# Redesigning a nanobody against UPF0102 protein SAMN05216323_106718

Target, UPF0102 protein SAMN05216323_106718 from Bacteroidota: MDARFELGKVGEAKALEFLVANHFEILETNWLHGHKELDIVARKDGLIHVVEVKTRASAYHEEPKEAVNRRKQKNIVEAADAFIVKHKLLEEVQFDIVSIVIEPVTGKMELEYIPDAFYPGL

Starting nanobody, numbered sequentially along the chain: QVQLVESGGGLVQAGGSLRLSCAASGSDFILIAMGWYRQAPGKQREVVATSFLSGDTNYADSVKGRFTISRDNDKNTVDLQMNNLKPEDTADYYCRALALGFGGGAKYYWGQGTQVTVSS

Every structure and binding effect here is a computed, presumably reasonable guess, and none was measured.

## Round 1: N58F/L98P/G103Q

In the binder, Asn58 of CDR2 hydrogen-bonded to the backbone of target Ala21. In CDR3, Leu98 grazed target Leu16, Val20 and Ile26, and Gly103 brushed target Lys9.

The calculation strongly disfavored this trio and found no reliable pose. Phenylalanine cannot make asparagine's side-chain hydrogen bond, and proline may have distorted CDR3.

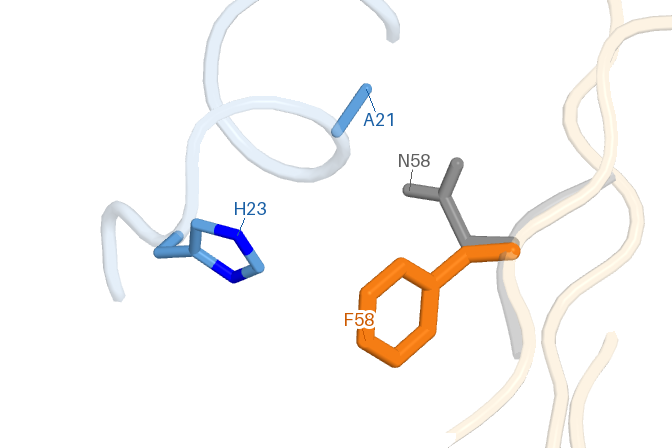
N58F overlaid on the parent's pose near target Ala21 and His23, with the old side chain gray, the new one orange and target residues blue. Throughout, dashed lines are the polar contacts of just the one model drawn; the text counts only contacts that most of the models share.

## Round 2: F52M/G101L

Binder Phe52, in CDR2, lay against Glu17, Val20 and Ala21 on a target helix, while Gly101 skimmed target Phe5.

Computed binding went down. Met52 kept the same partners, Leu101 made no lasting contact, and binder Asn58 lost its bond to target Ala21. Flexible methionine may cover the helix less well than a ring, or position 101 may need glycine's freedom.

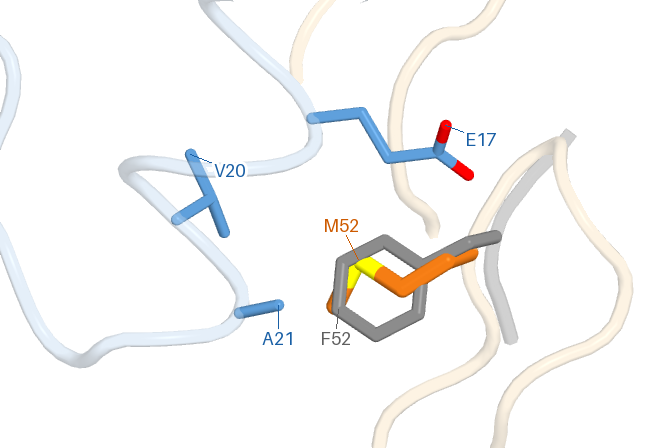
F52M beside target Glu17, Val20 and Ala21.

## Round 3: F102L/G105P

In CDR3, Phe102 rested on target Phe5 and made a backbone hydrogen bond to target Lys9. Gly105 made another to target Asn30.

The modelled interface improved, and this variant became the parent sequence. Neither bond survived, but Leu102 still met target Phe5, Pro105 settled against target Thr29, and binder Ile30 reached target Ala13. Added packing and a loop stiffened by proline may have outweighed the lost bonds.

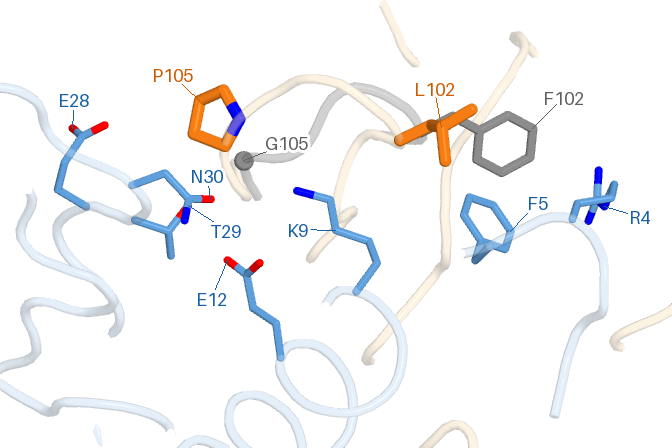
F102L/G105P with target Phe5, Lys9, Thr29 and Asn30.

## Round 4: F29L/I32M

In CDR1, Phe29 lightly touched target Phe5, and Ile32 sat against target Ala13, Leu16 and Glu17.

The pair was predicted to bind much worse, with no dependable placement on the target. Methionine may be too long for the space against the helix, though losing Phe29 could also have reshaped the loop.

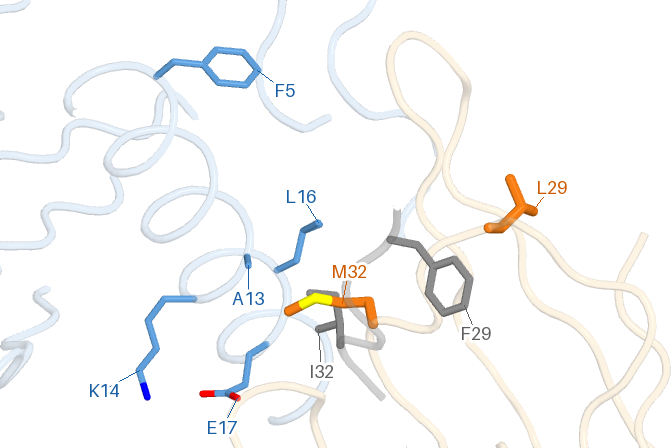
F29L/I32M near target Phe5, Ala13, Leu16 and Glu17.

## Round 5: L53G/L98H/L100Q

Binder Leu53 made a backbone hydrogen bond to target Glu17, and Leu98 grazed target Val20 and Ile26. Leu100 nestled among target Lys9, Glu12, Ala13 and Leu16.

Computed binding fell sharply, leaving the pose uncertain. The polar replacements probably suited this surface poorly, since even lysine and glutamate offer greasy stems for a leucine to lie against.

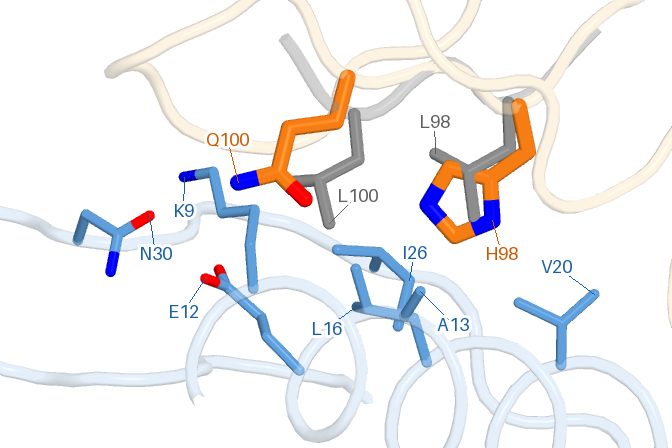
L98H/L100Q overlaid on the parent's pose near target Lys9, Glu12, Ala13, Leu16, Val20 and Ile26.

## Round 6: N58S/R96Y/L100V

Binder Asn58 now only brushed target Ala21 and His23. Arg96 formed a salt bridge with Glu25 on a target strand, and Leu100 occupied its patch on the helix.

These substitutions were predicted to destabilize the complex severely, and no clear pose emerged. Tyrosine lacks the charge for that bridge and valine has less reach than leucine, so either could have been responsible.

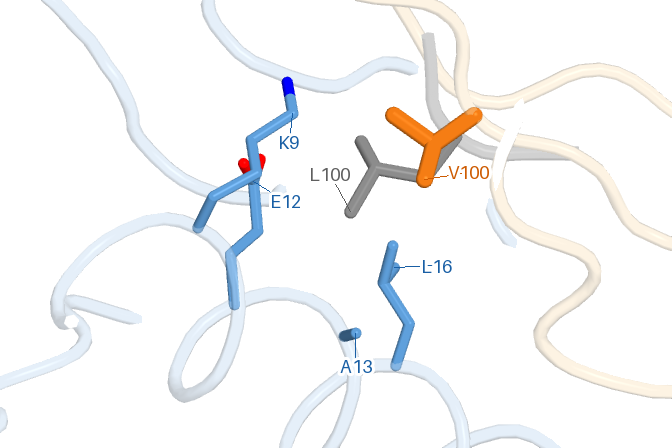
L100V with target Lys9, Glu12, Ala13 and Leu16.

## Round 7: F52Y/Y108I

Binder Phe52 covered target Glu17, Val20 and Ala21. In CDR3, Tyr108 leaned on target Glu25 and Ile26 and hydrogen-bonded to the latter's backbone.

The modelled interface deteriorated badly, and its contacts could not be trusted. Isoleucine offers neither tyrosine's ring nor its hydroxyl, while a new hydroxyl at position 52 may have been hard to accommodate.

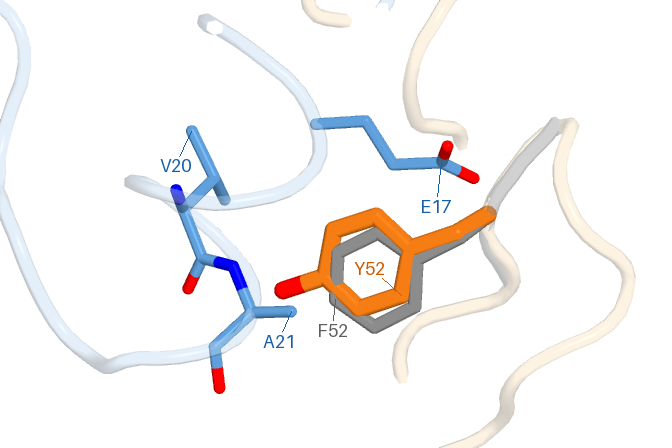
F52Y overlaid on the parent's pose beside target Glu17, Val20 and Ala21.

## Round 8: S54H/L100R

Binder Ser54 held target Glu17 through backbone and side-chain hydrogen bonds. Leu100 lay between target Lys9 and Leu16.

This combination was heavily disfavored by the calculation and yielded no convincing pose. A long, charged arginine plausibly fitted badly beside target Lys9, although this round alone could not separate the substitutions.

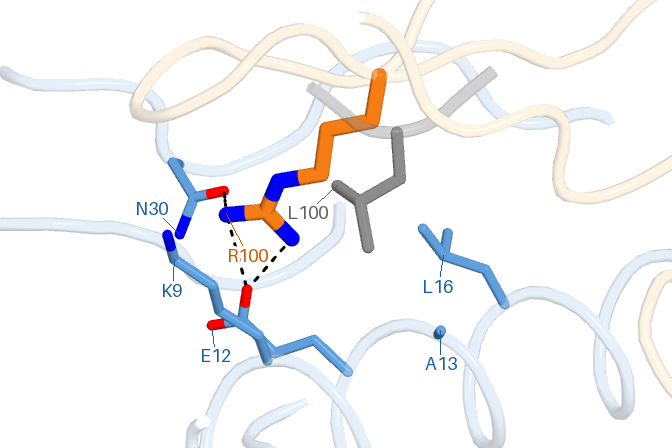
L100R among target Lys9, Glu12, Ala13, Leu16 and Asn30.

## Round 9: L100A/L102M

Both binder leucines touched the target: Leu100 at Lys9, Glu12, Ala13 and Leu16, and Leu102 at Phe5.

Computed binding dropped steeply. Met102 stayed on target Phe5, but Ala100 had no stable contact. Binder Ile30 also left target Ala13, and Gly101 lost a backbone hydrogen bond to target Lys9. Alanine was probably too small to seat the loop against the helix.

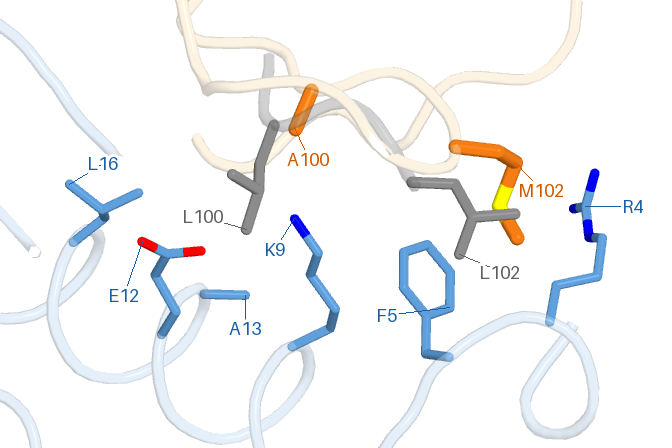
L100A/L102M with target Phe5, Lys9, Glu12, Ala13 and Leu16.

## Round 10: I32V/S54H

Binder Ile32 pressed against target Ala13, Leu16 and Glu17, and Ser54 hydrogen-bonded to that same glutamate.

The variant was predicted to bind better and became the parent sequence. Val32 kept its partners with less bulk, while His54 preserved the hydrogen bonds and added packing against target Glu17. Either could explain the gain. Histidine's acceptance here also points to L100R as the likelier problem in round 8.

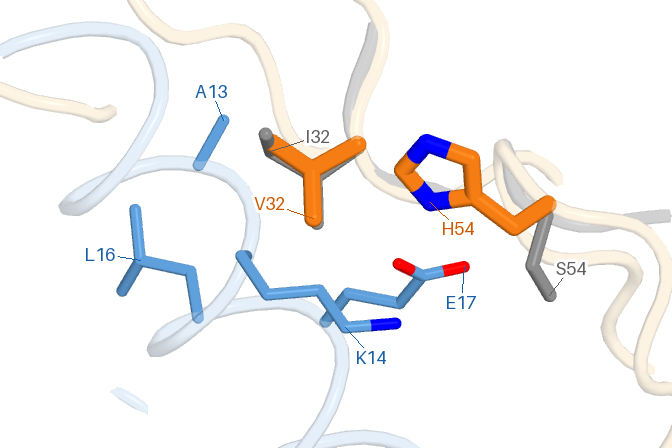
I32V/S54H beside target Ala13, Lys14, Leu16 and Glu17.

## Round 11: D56E/N58Q/K107R

Binder Asp56 and Lys107 had no persistent target contacts, and Asn58 was again bonded to the backbone of target Ala21.

The calculation favored the set, and all three were carried forward. Glu56 grazed target Ala21, Gln58 kept the bond while also resting against that alanine, and Arg107 formed a salt bridge with target Glu28. Each side chain kept its character but grew longer, so extra reach may have helped.

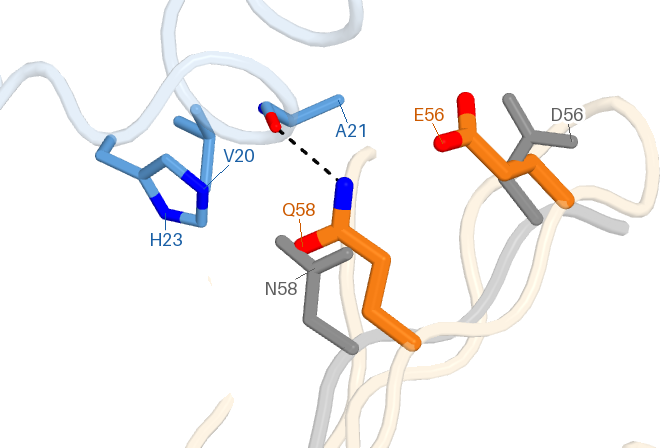
D56E/N58Q near target Val20, Ala21 and His23.

## Round 12: L53R/Q58L/A106F

Binder Leu53 and Ala106 made backbone hydrogen bonds to target Glu17 and Thr29, respectively. Gln58 bonded to and lay against target Ala21.

A large destabilization of the complex was predicted, with no settled pose. Leucine cannot replace glutamine's hydrogen bond, and phenylalanine may have crowded the spot where CDR3 meets the target strand.

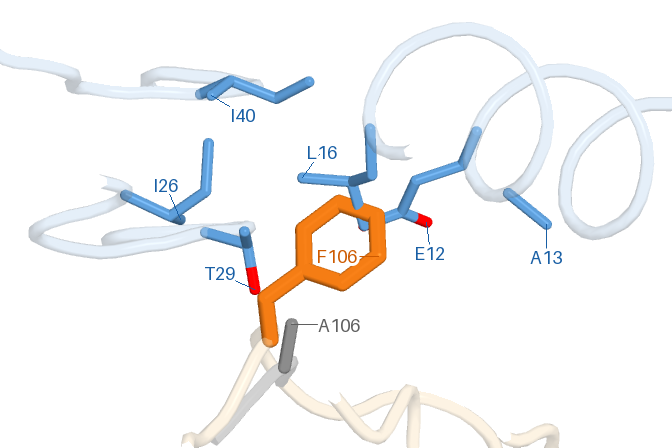
A106F overlaid on the parent's pose near target Leu16, Ile26, Thr29 and Ile40.

## Round 13: P105L/Y108R

Binder Pro105 rested on target Thr29, while Tyr108 touched target Ile26 and bonded to its backbone.

The variant was predicted to bind far worse and could not be placed reliably. Removing proline may have loosened the loop, and arginine is probably a poor substitute for a ring against isoleucine.

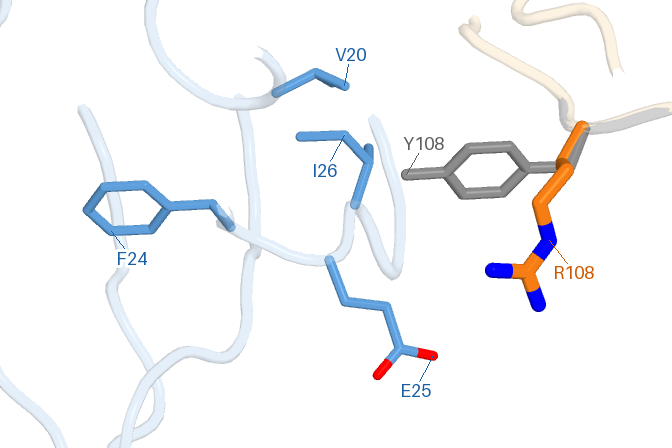
Y108R overlaid on the parent's pose near target Val20, Phe24, Glu25 and Ile26.

## Round 14: L53G/L100I/Y108V

Binder Leu53 had its backbone bond to target Glu17, Leu100 lay on the helix, and Tyr108 held target Ile26.

The modelled interface deteriorated greatly. Gly53 and Ile100 kept their predecessors' contacts, but Val108 had no steady partner. Binder Gly101 lost its bond to target Lys9 and Arg107 its bridge to target Glu28, although binder Asp28 gained a bridge to target Arg4. Losing tyrosine is the most visible explanation, but the other substitutions may have contributed.

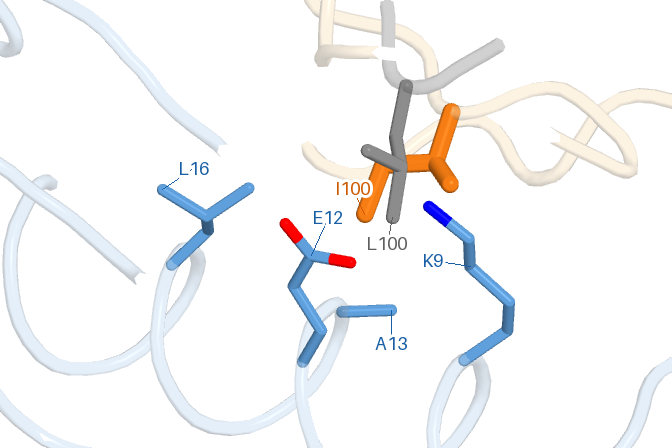
L100I with target Lys9, Glu12, Ala13 and Leu16.

## Round 15: L53I/L98K

Binder Leu53 engaged target Glu17 through a backbone bond, while Leu98 only skimmed target Leu16, Val20 and Ile26.

Computed binding went far down, and no trustworthy pose remained. Even a light contact can matter if, as seems likely here, its replacement puts an unpaired charge beside hydrophobic residues. Isoleucine's branching could also have strained CDR2.

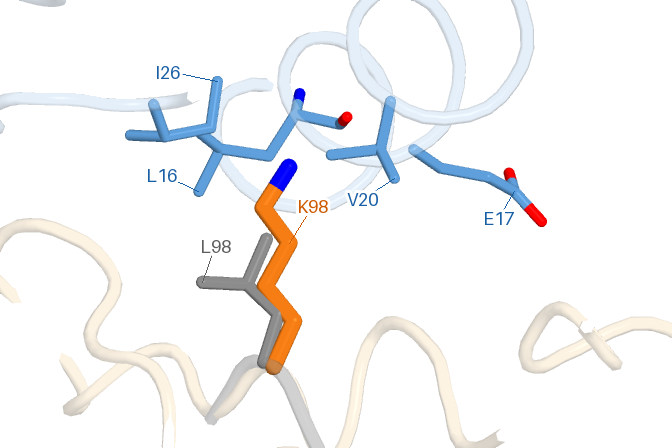
L98K overlaid on the parent's pose near target Leu16, Glu17, Val20 and Ile26.

## Round 16: I30F/Y108M

Binder Ile30 sat against target Phe5 and Ala13, and Tyr108 supplied packing and a hydrogen bond at target Ile26.

The calculation strongly disfavored the pair, leaving the binding geometry unresolved. Methionine cannot reproduce tyrosine's hydroxyl bond, and phenylalanine may have been too bulky at position 30.

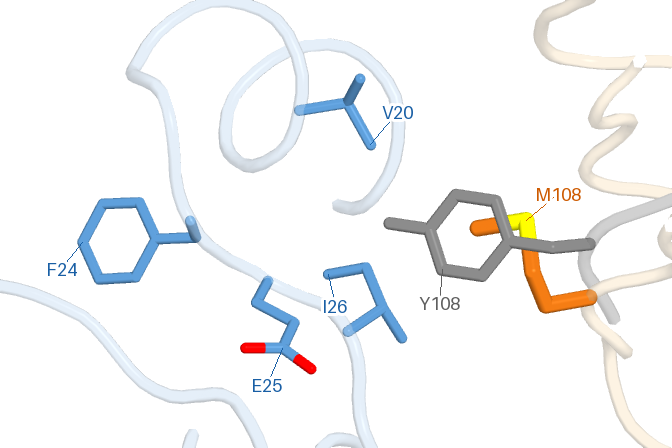
Y108M beside target Val20, Phe24, Glu25 and Ile26.

## Round 17: P105L/A106L

Both binder residues met target Thr29, Pro105 through packing and Ala106 through a backbone hydrogen bond.

The leucines were predicted to destabilize the complex greatly, and no credible pose was found. As in rounds 12 and 13, larger side chains here may have kept CDR3 from lying close to the strand.

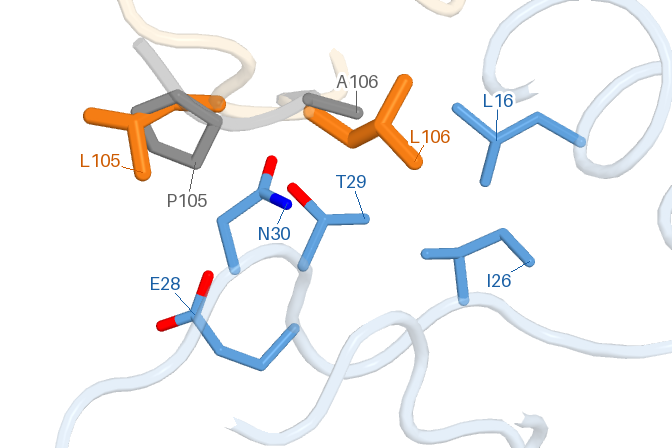
P105L/A106L overlaid on the parent's pose near target Leu16, Ile26, Glu28, Thr29 and Asn30.

## I32V/S54H/D56E/N58Q/F102L/G105P/K107R together

The best design came from round 11 and included the substitutions from rounds 3 and 10. It was predicted to bind far better than the starting nanobody, with a confidently modelled interface.

Final sequence: QVQLVESGGGLVQAGGSLRLSCAASGSDFILVAMGWYRQAPGKQREVVATSFLHGETQYADSVKGRFTISRDNDKNTVDLQMNNLKPEDTADYYCRALALGLGGPARYYWGQGTQVTVSS

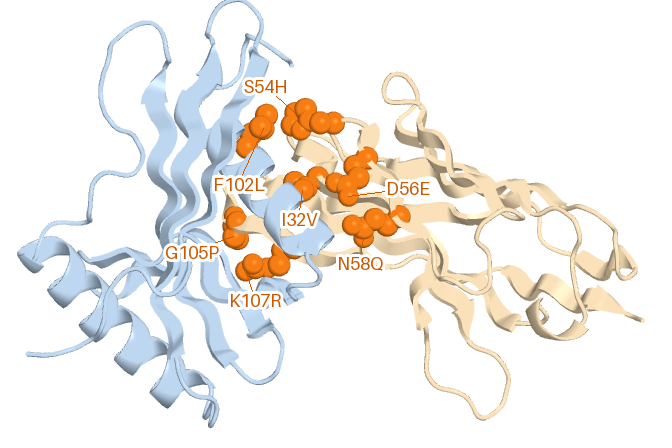
The whole final complex, with the target pale blue, the binder pale orange and side chains that differ from the start as orange spheres.

## What this target wants from a binder

Along the target helix and nearby Phe5, the predictions favor closely fitted hydrophobic side chains: binder Ile30, Val32, Phe52, Leu100 and Leu102. They also favor hydrogen bonds around that patch, from binder His54 and the Leu53 backbone to target Glu17, from Gln58 to target Ala21, and from the Gly101 backbone to target Lys9.

Along the target strand, they favor compact Pro105 and Ala106 at target Thr29, positive Arg107 opposite target Glu28, and the ring and hydroxyl of Tyr108 at target Ile26.

The predictions argue against replacing binder Leu100 or Tyr108, putting proline or polar residues at 98, or adding further bulk at 32, 105 or 106. Because substitutions always came in groups, each of these preferences remains an inference.